The starting design is a 71-residue minibinder that lays two helices and an N-terminal loop against its target, the ATP-dependent Clp protease proteolytic subunit from Deinococcus peraridilitoris.

Target sequence: MPGEGHARSVVLSGPLDHFCASDAAAHLLALDLDDPISPIEVLVGTPVGSVRAALALGDVLCEISAPTLTVGLGSLGLPGALVLVTGRRRRALEHCQIDLFFTSGSSWCDASTPVTVQANEAVLLRESVLLTLLKRTRLSQAELFRRLRVPQPMSAQEAWSSGLIDEVQRR

Starting design: MKLSGEFSEEELEALYELIDRVFDYFGESDLPPEEIFSKALKVIIAVLEEAEDFKNPEEILELADEFIEEA

Folding the sequences together gives this model.
């Protein structure tokens, strides 16, 4: 009997766009349906991406039954960081760097949507990001506003002390 | 009230600067997050409804400062 489990892992590399997030979500849901008890590992190495896509993927991570371990590697921007902090257990490799800088751009669309509706959506997106980080880290509100406004890379050790991760993974 | 339409790069830049200015102001406060976002949204909406166009970032930011004072 092949009783050995294969690694239950999902790898996020390259830009975390809606396609990447949808593909990862489908993979996570399939793994969870197959075995809702054994842990799933999510490797996050995404320096750029869509905040909306990251929040959507984070919602899926919170809804599945299987325990999740998120592992940061390389350079993570805000979208990757948002996925990282949704893990029930969280690690970052020793040389991982994380930057919470928020760009407010790219959600504006066509002429049929009133600008006031688009502004409301942009504000709500910022709110979702701040509330997620306040809930899931030990960063203060003031520190989060600063890190969201200005690029300020964090080492894996700083991420640990700030409560973004539970452990720095050394080799 | 502003009409729907394709936004030029200048108009989008002005809107992003407006958002950043309003959050810089309220983000430095001791207010709870839900109050910050409620006040910020009111200011942003008021500016968007009052502004004649979105091509002059300086005018947009001056309106923001006025509405911030009222909030």
């Amino acid at each position: 009997m092949p009783g050995e489990g294969h690694a239950r892992s999902v790898v996020l590399s390259g830009p975390l766009d809606h396609f990447c997030a949808s593909d990862a979500a489908a993979h996570l849901l399939a793994l969870d349906l197959d075995d809702p008890i054994s842990p799933i590992e999510v490797l996050v190495g995404t320096p750029v991406g869509s905040v909306r896509a990251a929040l959507a993927l984070g919602d899926v991570l919170c809804e599945i039954s299987a325990p999740t371990l998120t592992v940061g590697l390389g350079s993570l921007g805000l979208p990757g960081a948002l996925v990282l902090v949704t893990g029930r257990r969280r690690r970052a490799l020793e040389h991982c760097q994380i930057d919470l800088f928020f760009t407010s751009g790219s959600s504006w669309c066509d002429a049929s949507t009133p600008v006031t509706v688009q502004a409301n959506e942009a504000v709500l997106l910022r709110e979702s990001v701040l509330l997620t980080l306040l809930k899931r880290t030990r960063l203060s509100q003031a520190e989060l506003f600063r890190r969201l406004r200005v690029p300020q890379p964090m080492s894996a050790q700083e991420a640990w002390s700030s409560g973004l991760i539970d452990e720095v993974q050394r080799r | 009230m502003k009409l729907s339409g394709e936004f030029s790069e200048e108009e989008l830049e002005a809107l992003y600067e407006l958002i950043d200015r309003v959050f810089d102001y309220f983000g430095e406060s001791d207010l709870p997050p839900e109050e910050i976002f409620s006040k910020a949204l009111k200011v942003i909406i008021a500016v968007l409804e009052e502004a004649e166009d979105f091509k002059n970032p300086e005018e947009i930011l001056e309106l923001a400062d006025e509405f911030i004072e009222e909030a």

Residues numbered above 100 belong to the target, and the rest to the binder. The binder's N-terminal loop lies by Ala111 and Val115. Its first helix runs from Trp108 toward Phe145, making salt bridges with Arg126 and Arg149, while the second covers the target helix that bears Asn120, Val123 and Glu127. All structures and outcomes here are computed predictions, untested by experiment.

Q: Tyr16 rests on Ser104 and Gly105, Ile36 on Phe145, and Leu48 on Val115 and Thr116. Is the Y16N, I36F, L48N mutant predicted to be a poorer binder than the starting design?

A: Yes, far poorer, with no reliable pose to inspect. Lost hydrophobic contact or crowding near Phe145 could contribute, but the substitutions cannot be separated.

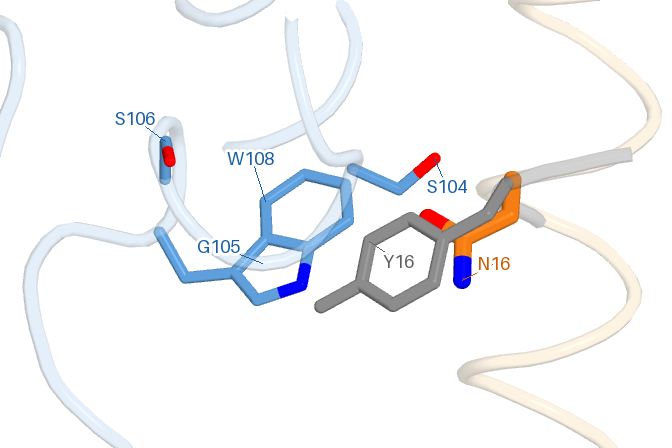
Y16N near Ser104, Gly105 and Trp108, with the old side chain gray, the new one orange and target residues blue. Only one of the repeated predictions is pictured each time, with dashes for its possible hydrogen bonds; the text counts only contacts that most of the models share.

Q: The backbone of Gly5 hydrogen-bonds to Ala111, and Phe23 sits against Val123, Arg126 and Phe145. Would the G5D, F23Y mutant bind better or worse?

A: Worse, by prediction, and its placement is uncertain. The loop may need glycine's flexibility, or the added hydroxyl may suit a largely greasy site poorly.

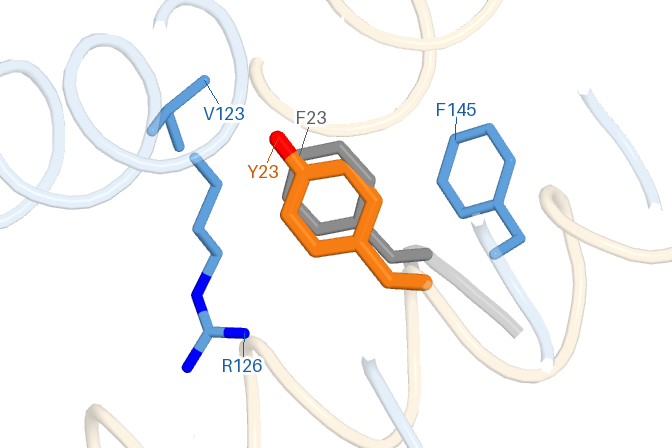
F23Y beside Val123, Arg126 and Phe145.

Q: Ser4 grazes Ala111, Gly5 bonds to its backbone, and Asp24 pairs with Arg149. Do S4T, G5W and D24H make a better binder?

A: No, the prediction is a worse one, again without a dependable pose. Histidine gives up a negative charge, and tryptophan may be too bulky for glycine's place.

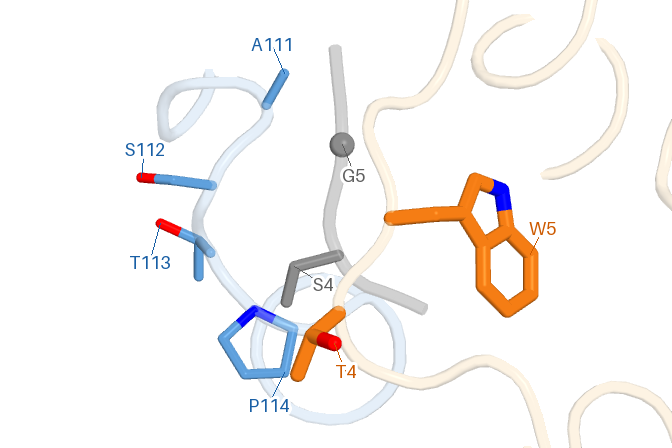
G5W and S4T by the target loop from Ala111 to Pro114.

Q: Phe37 lies across Arg126, Glu127 and Leu130, Ile44 brushes Ala119 and Val123, and Leu48 meets Val115 and Thr116. Are F37V, I44V and L48Y expected to increase affinity?

A: No, a decrease is expected, and no clear binding mode emerges. Valine probably covers less surface than the ring, though the other substitutions may matter too.

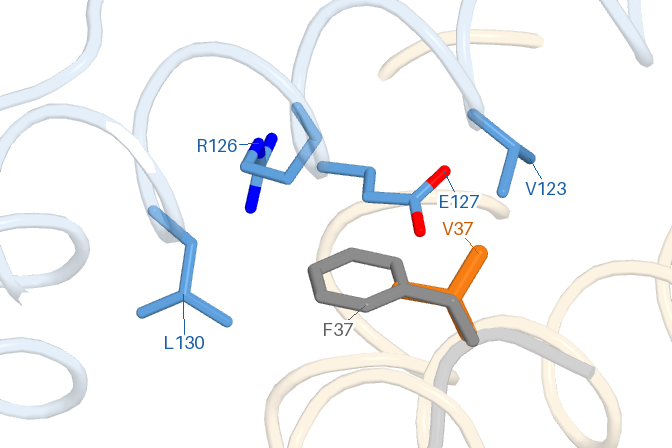
F37V facing Val123, Arg126, Glu127 and Leu130.

Q: Glu6 only skims Ala111, while Phe37 sits in the middle of the interface. Is the E6A, F37W mutant a poorer binder?

A: Yes, it is predicted to be much poorer and has no trustworthy pose. With Glu6 so peripheral, the likelier cause is tryptophan overfilling the space at position 37.

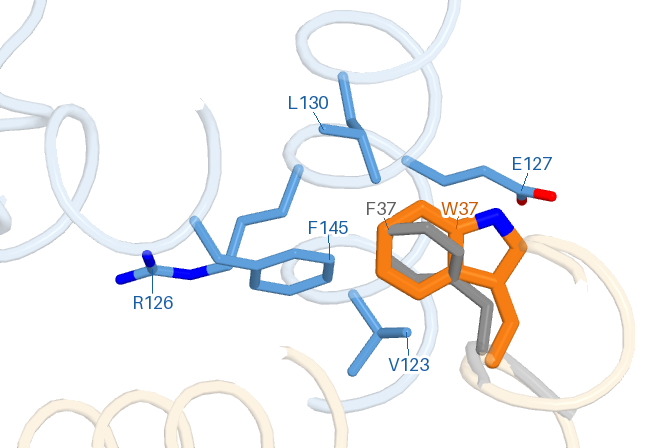
F37W among Val123, Arg126, Glu127, Leu130 and Phe145.

Q: Glu6 skims Ala111, Leu31 bonds to Gln141 through its backbone, and Leu41 rests on Asn120 and Val123. Would the E6N, L31Q, L41E mutant bind the target better or worse?

A: Neither; predicted binding is about the same. Asn6 hydrogen-bonds to the Ala111 backbone, and Gln31 keeps the Gln141 bond, which needs no particular side chain. Glu41 hardly reaches Asn120, and Ile45 and Leu48 lose their contacts, so gains and losses may cancel.

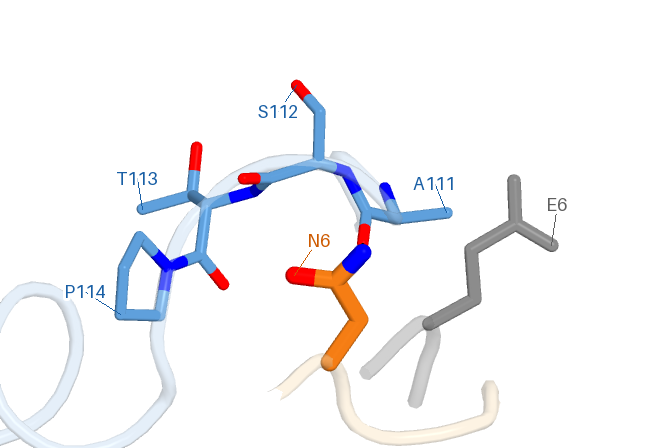
E6N near Ala111 and Ser112, with the old binder overlaid on the new pose.

Q: Leu12 leans on Trp108, and Leu41 on Asn120 and Val123. Do L12F and L41Y improve the binder?

A: No, it is predicted to be no different. Phe12 still meets Trp108, and Tyr41 keeps Asn120 but not Val123. The larger rings apparently find nothing more to grip.

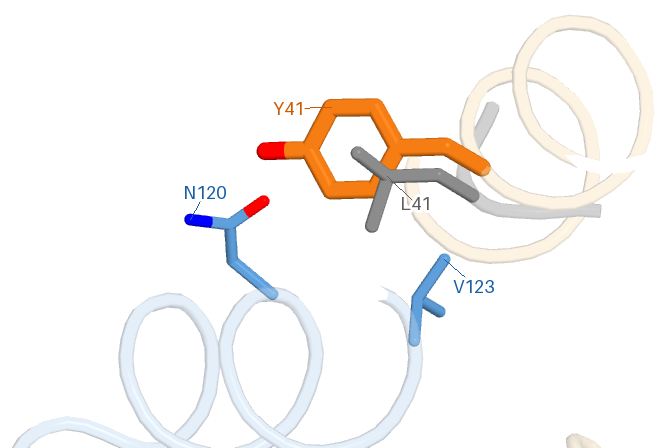
L41Y next to Asn120 and Val123.

Q: Ile36 touches Phe145, while Phe54 has no lasting target contact. Are I36V and F54N expected to raise affinity?

A: No change is expected. Val36 still reaches Phe145 and Asn54 stays off the interface, although Pro33 loses Leu131. A slightly smaller branched side chain seems sufficient here.

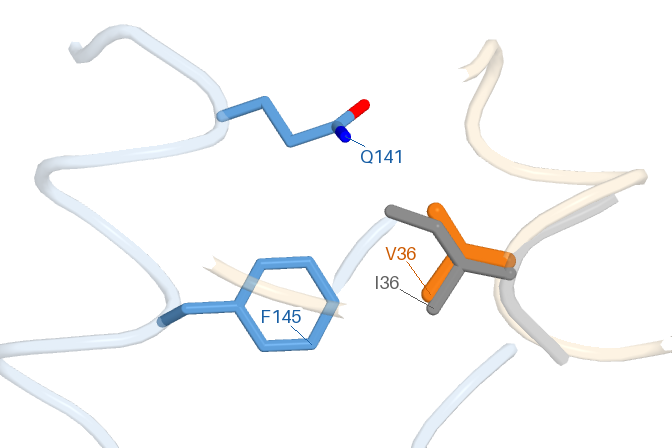
I36V near Gln141 and Phe145.

Q: Met1 makes no consistent contact, and Phe23 presses on Val123, Arg126 and Phe145. Is the M1S, F23L mutant a poorer binder?

A: No, it is predicted to be far better, and it becomes the best design so far. Leu23 touches only Arg126, but Ile19 now reaches Val123, Leu3 meets Val115, and Glu17 pairs with Arg149. Ser1 remains out of contact, so the likelier explanation is that a smaller side chain at 23 lets the helix settle. That would also fit the poor showing of tyrosine there.

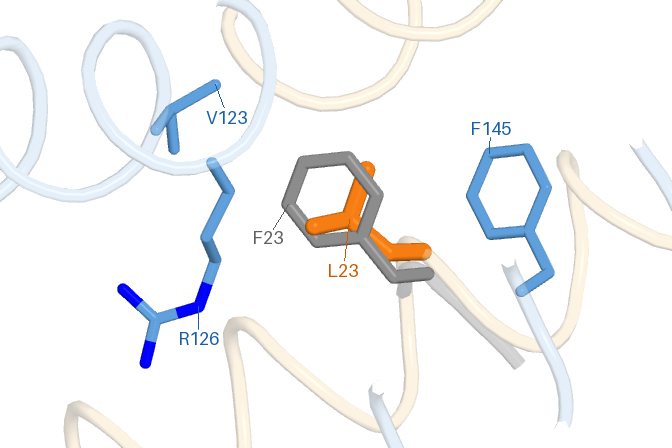
F23L beside Val123, Arg126 and Phe145.

Q: In this new background, Phe26 has no regular contact, Gly27 grazes Phe145, and Ile45 rests on Thr116. Would the F26I, G27Y, I45Q mutant bind better or worse?

A: Far worse, the prediction says. Tyr27 packs against Phe145 and Gln45 hydrogen-bonds to Asn120, but the bridge from Glu17 to Arg149 disappears. These contacts do not explain so large a drop; Ile26, still off the interface, might disturb the binder's own core.

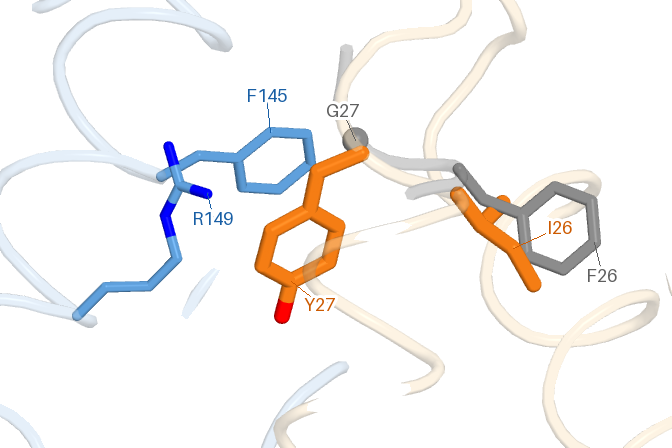
G27Y and F26I near Phe145 and Arg149.

Q: Tyr16 now lies on Ser104 and Ala122, Asp24 pairs with Arg149, and Ile45 touches Thr116. Do Y16S, D24L and I45N make a better binder?

A: Yes, they are predicted to, and all three carry forward. Ser16 lightly touches Ser104 and Trp108, Leu24 lies along Arg149, and Asn45 hydrogen-bonds to Asn120. Leu12 and Leu15 gain contact with Trp108, and Leu23 with Phe145, though Glu17 loses its bridge. Removing tyrosine may let the helix approach Trp108, but size alone is no guarantee, since the mutant with Asn16 fared badly.

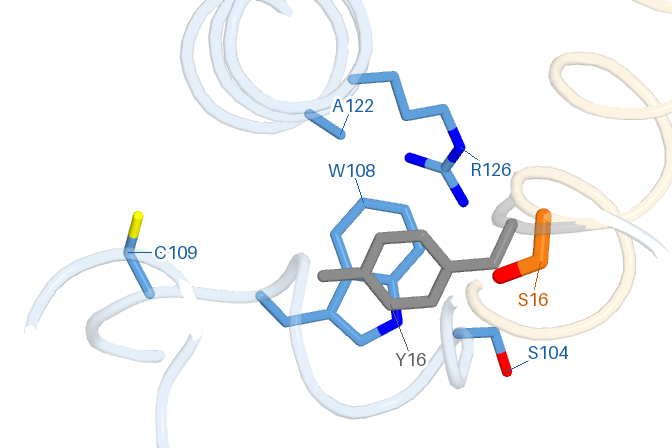
Y16S amid Ser104, Trp108, Ala122 and Arg126.

Q: Leu12 and Leu15 both contact Trp108, and Leu15 also reaches Ala119. Are L12R and L15F expected to increase affinity?

A: No, a decrease is expected. Both still touch Trp108, Phe7 joins them, and Arg12 bonds to the Cys109 backbone, but Phe15 loses Ala119. A charge or an extra ring may fit this hydrophobic cluster less well than leucine.

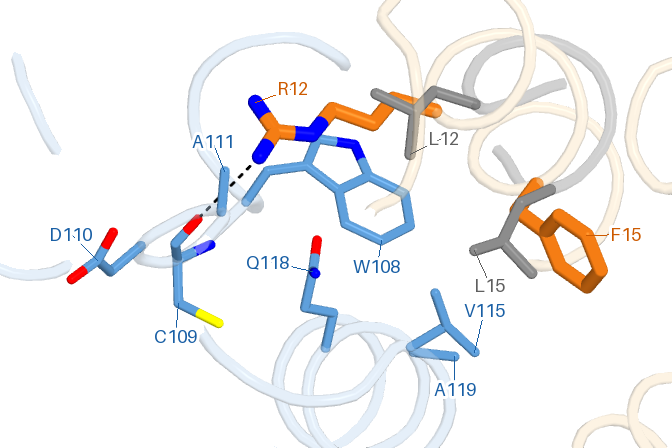
L12R and L15F around Trp108, Cys109 and Ala119.

Q: Phe7 touches Val115, Asp20 pairs with Arg126, and Phe37 now spans Val123, Arg126, Glu127, Leu130 and Phe145. Is the F7Y, D20E, F37R mutant a poorer binder?

A: Yes, far poorer by prediction. Tyr7 and Glu20 preserve their predecessors' contacts. Arg37 touches Leu124 and forms a salt bridge with Glu127, but abandons the rest of the patch, and Ile19 and Leu23 lose Val123 and Phe145, respectively. An ion pair is probably a poor trade for burying this nonpolar surface.

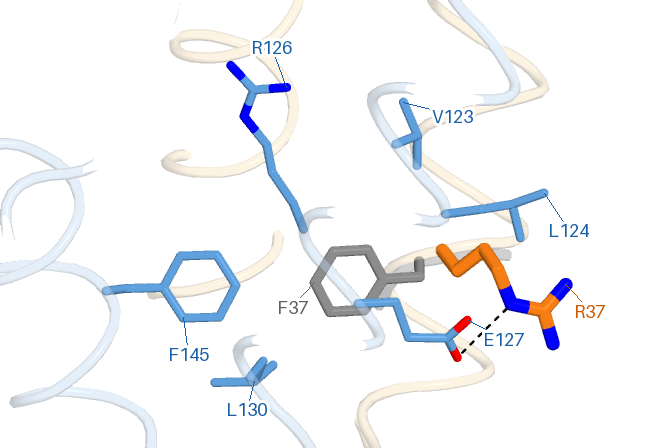
F37R with Val123, Leu124, Arg126, Glu127, Leu130 and Phe145.

Q: Leu3 brushes Val115, Ser4 has no stable contact, and Gly27 skims Ala142 and Phe145. Would the L3Y, S4L, G27N mutant bind the target better or worse than the best design so far?

A: Neither; it is predicted to bind about as well. Tyr3 lies along Ser112 to Pro114, Leu4 tucks against Trp108, Asp110, Ala111 and Gln118, and the loop gains backbone hydrogen bonds. Asn27 bonds to Gln141 and touches Phe145. Leu15 loses Ala119 and Leu23 loses Phe145, which may offset the gains.

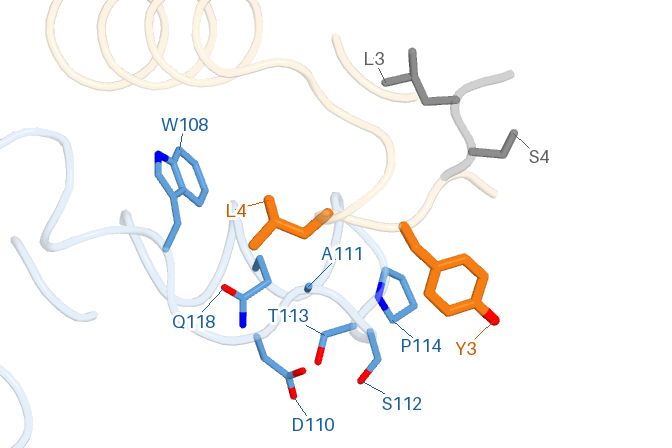
S4L and L3Y near Trp108 and Asp110 to Pro114, with the old binder overlaid on the new pose.

Q: In the best design so far, Ser4 is still free, Leu24 lies on Arg149, and Gly27 skims Ala142 and Phe145. Do S4L, L24D and G27N make it better?

A: Yes, the prediction improves, and all three are kept. Leu4 and Asn27 make the same contacts as in the previous mutant. The backbones of Lys2, Leu4 and Gly5 pair with Val115, Thr113 and Ala111, much like adjacent strands, and Asp24 restores its salt bridge with Arg149. The two mutants differ only in having Leu3 and Asp24 here, so the advantage presumably comes from one or both.

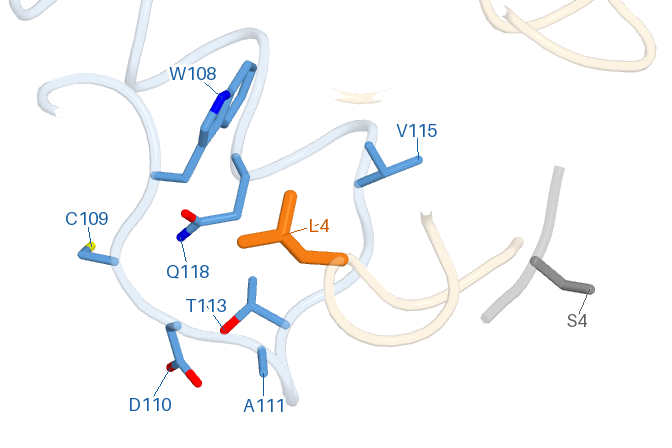
S4L by Trp108, Asp110, Ala111, Thr113 and Gln118, with the old binder overlaid on the new pose.

Q: Ser16 now touches Ser104 and bonds to Arg126, Leu41 covers Asn120 and Val123, and Lys55 is off the interface. Are S16Y, L41G and K55S expected to increase affinity?

A: No, a large decrease is expected. Tyr16 returns to Ser104 and Ala122 without the hydrogen bond, and Gly41 and Ser55 make no lasting contact. Leu4 loses Trp108 and Lys2 its backbone bond. Tyrosine may pry the loop away, while glycine removes packing and tends to destabilize helices.

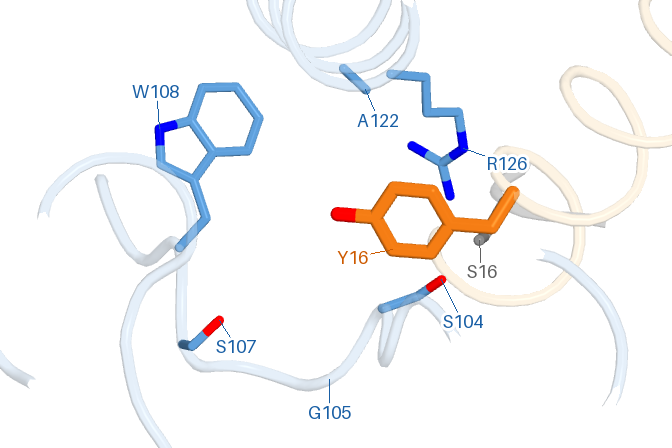
S16Y near Ser104, Trp108, Ala122 and Arg126.

Q: Glu13 hydrogen-bonds to Ser104, Ile19 sits on Val123 and Arg126, and Asp24 pairs with Arg149. Is the E13D, I19L, D24R mutant a poorer binder?

A: Yes, it is predicted to be much poorer. The shorter Asp13 loses Ser104, Leu19 shifts to Trp108, and the Lys2 and Leu4 contacts with Val115 and Trp108 disappear. Arg24 sets a positive charge beside Arg149, and although Asp20 picks up a bridge there, repulsion probably contributes.

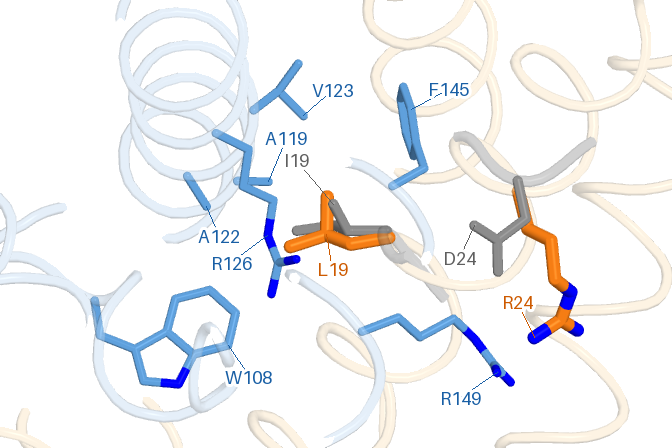
I19L and D24R with Trp108, Val123, Arg126 and Arg149.

The best design overall carries M1S, S4L, Y16S, F23L, G27N and I45N. It has a confidently modelled interface and is predicted to bind far better than the start.

Final design: SKLLGEFSEEELEALSELIDRVLDYFNESDLPPEEIFSKALKVINAVLEEAEDFKNPEEILELADEFIEEA

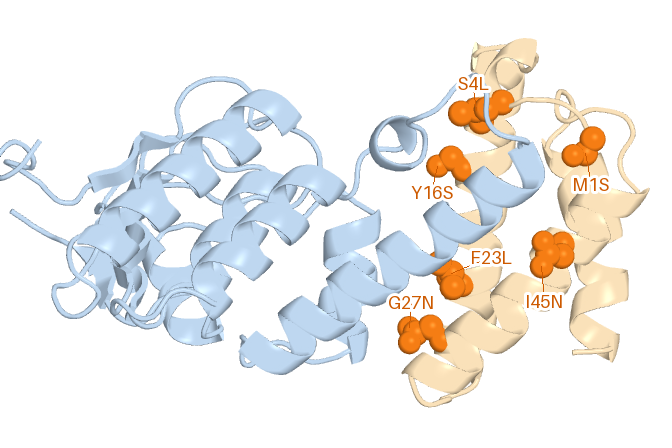
The final complex, with the target pale blue, the binder pale orange and side chains that differ from the start as orange spheres.

For this target, the predictions favor well-fitted hydrophobic side chains over sheer bulk, though every substitution was tested alongside others. Leucines at 4, 12 and 15 surround Trp108, while the N-terminal backbone pairs with the target from Ala111 to Val115, with glycine kept at 5. Ile19, Leu23 and Phe37 cover the patch around Val123, Arg126 and Leu130, and isoleucine or valine at 36 meets Phe145. Among polar contacts, the predictions favor Asp20 and Asp24 facing Arg126 and Arg149, Glu13 and a small Ser16 near Ser104, and asparagines at 27 and 45 bonding to Gln141 and Asn120.

They disfavor aromatic bulk at 16 and 23, glycine at the otherwise tolerant position 41, and arginine at 24. Valine, tryptophan and arginine at 37 all appear only in mutants predicted to bind worse, so phenylalanine is the favored choice there.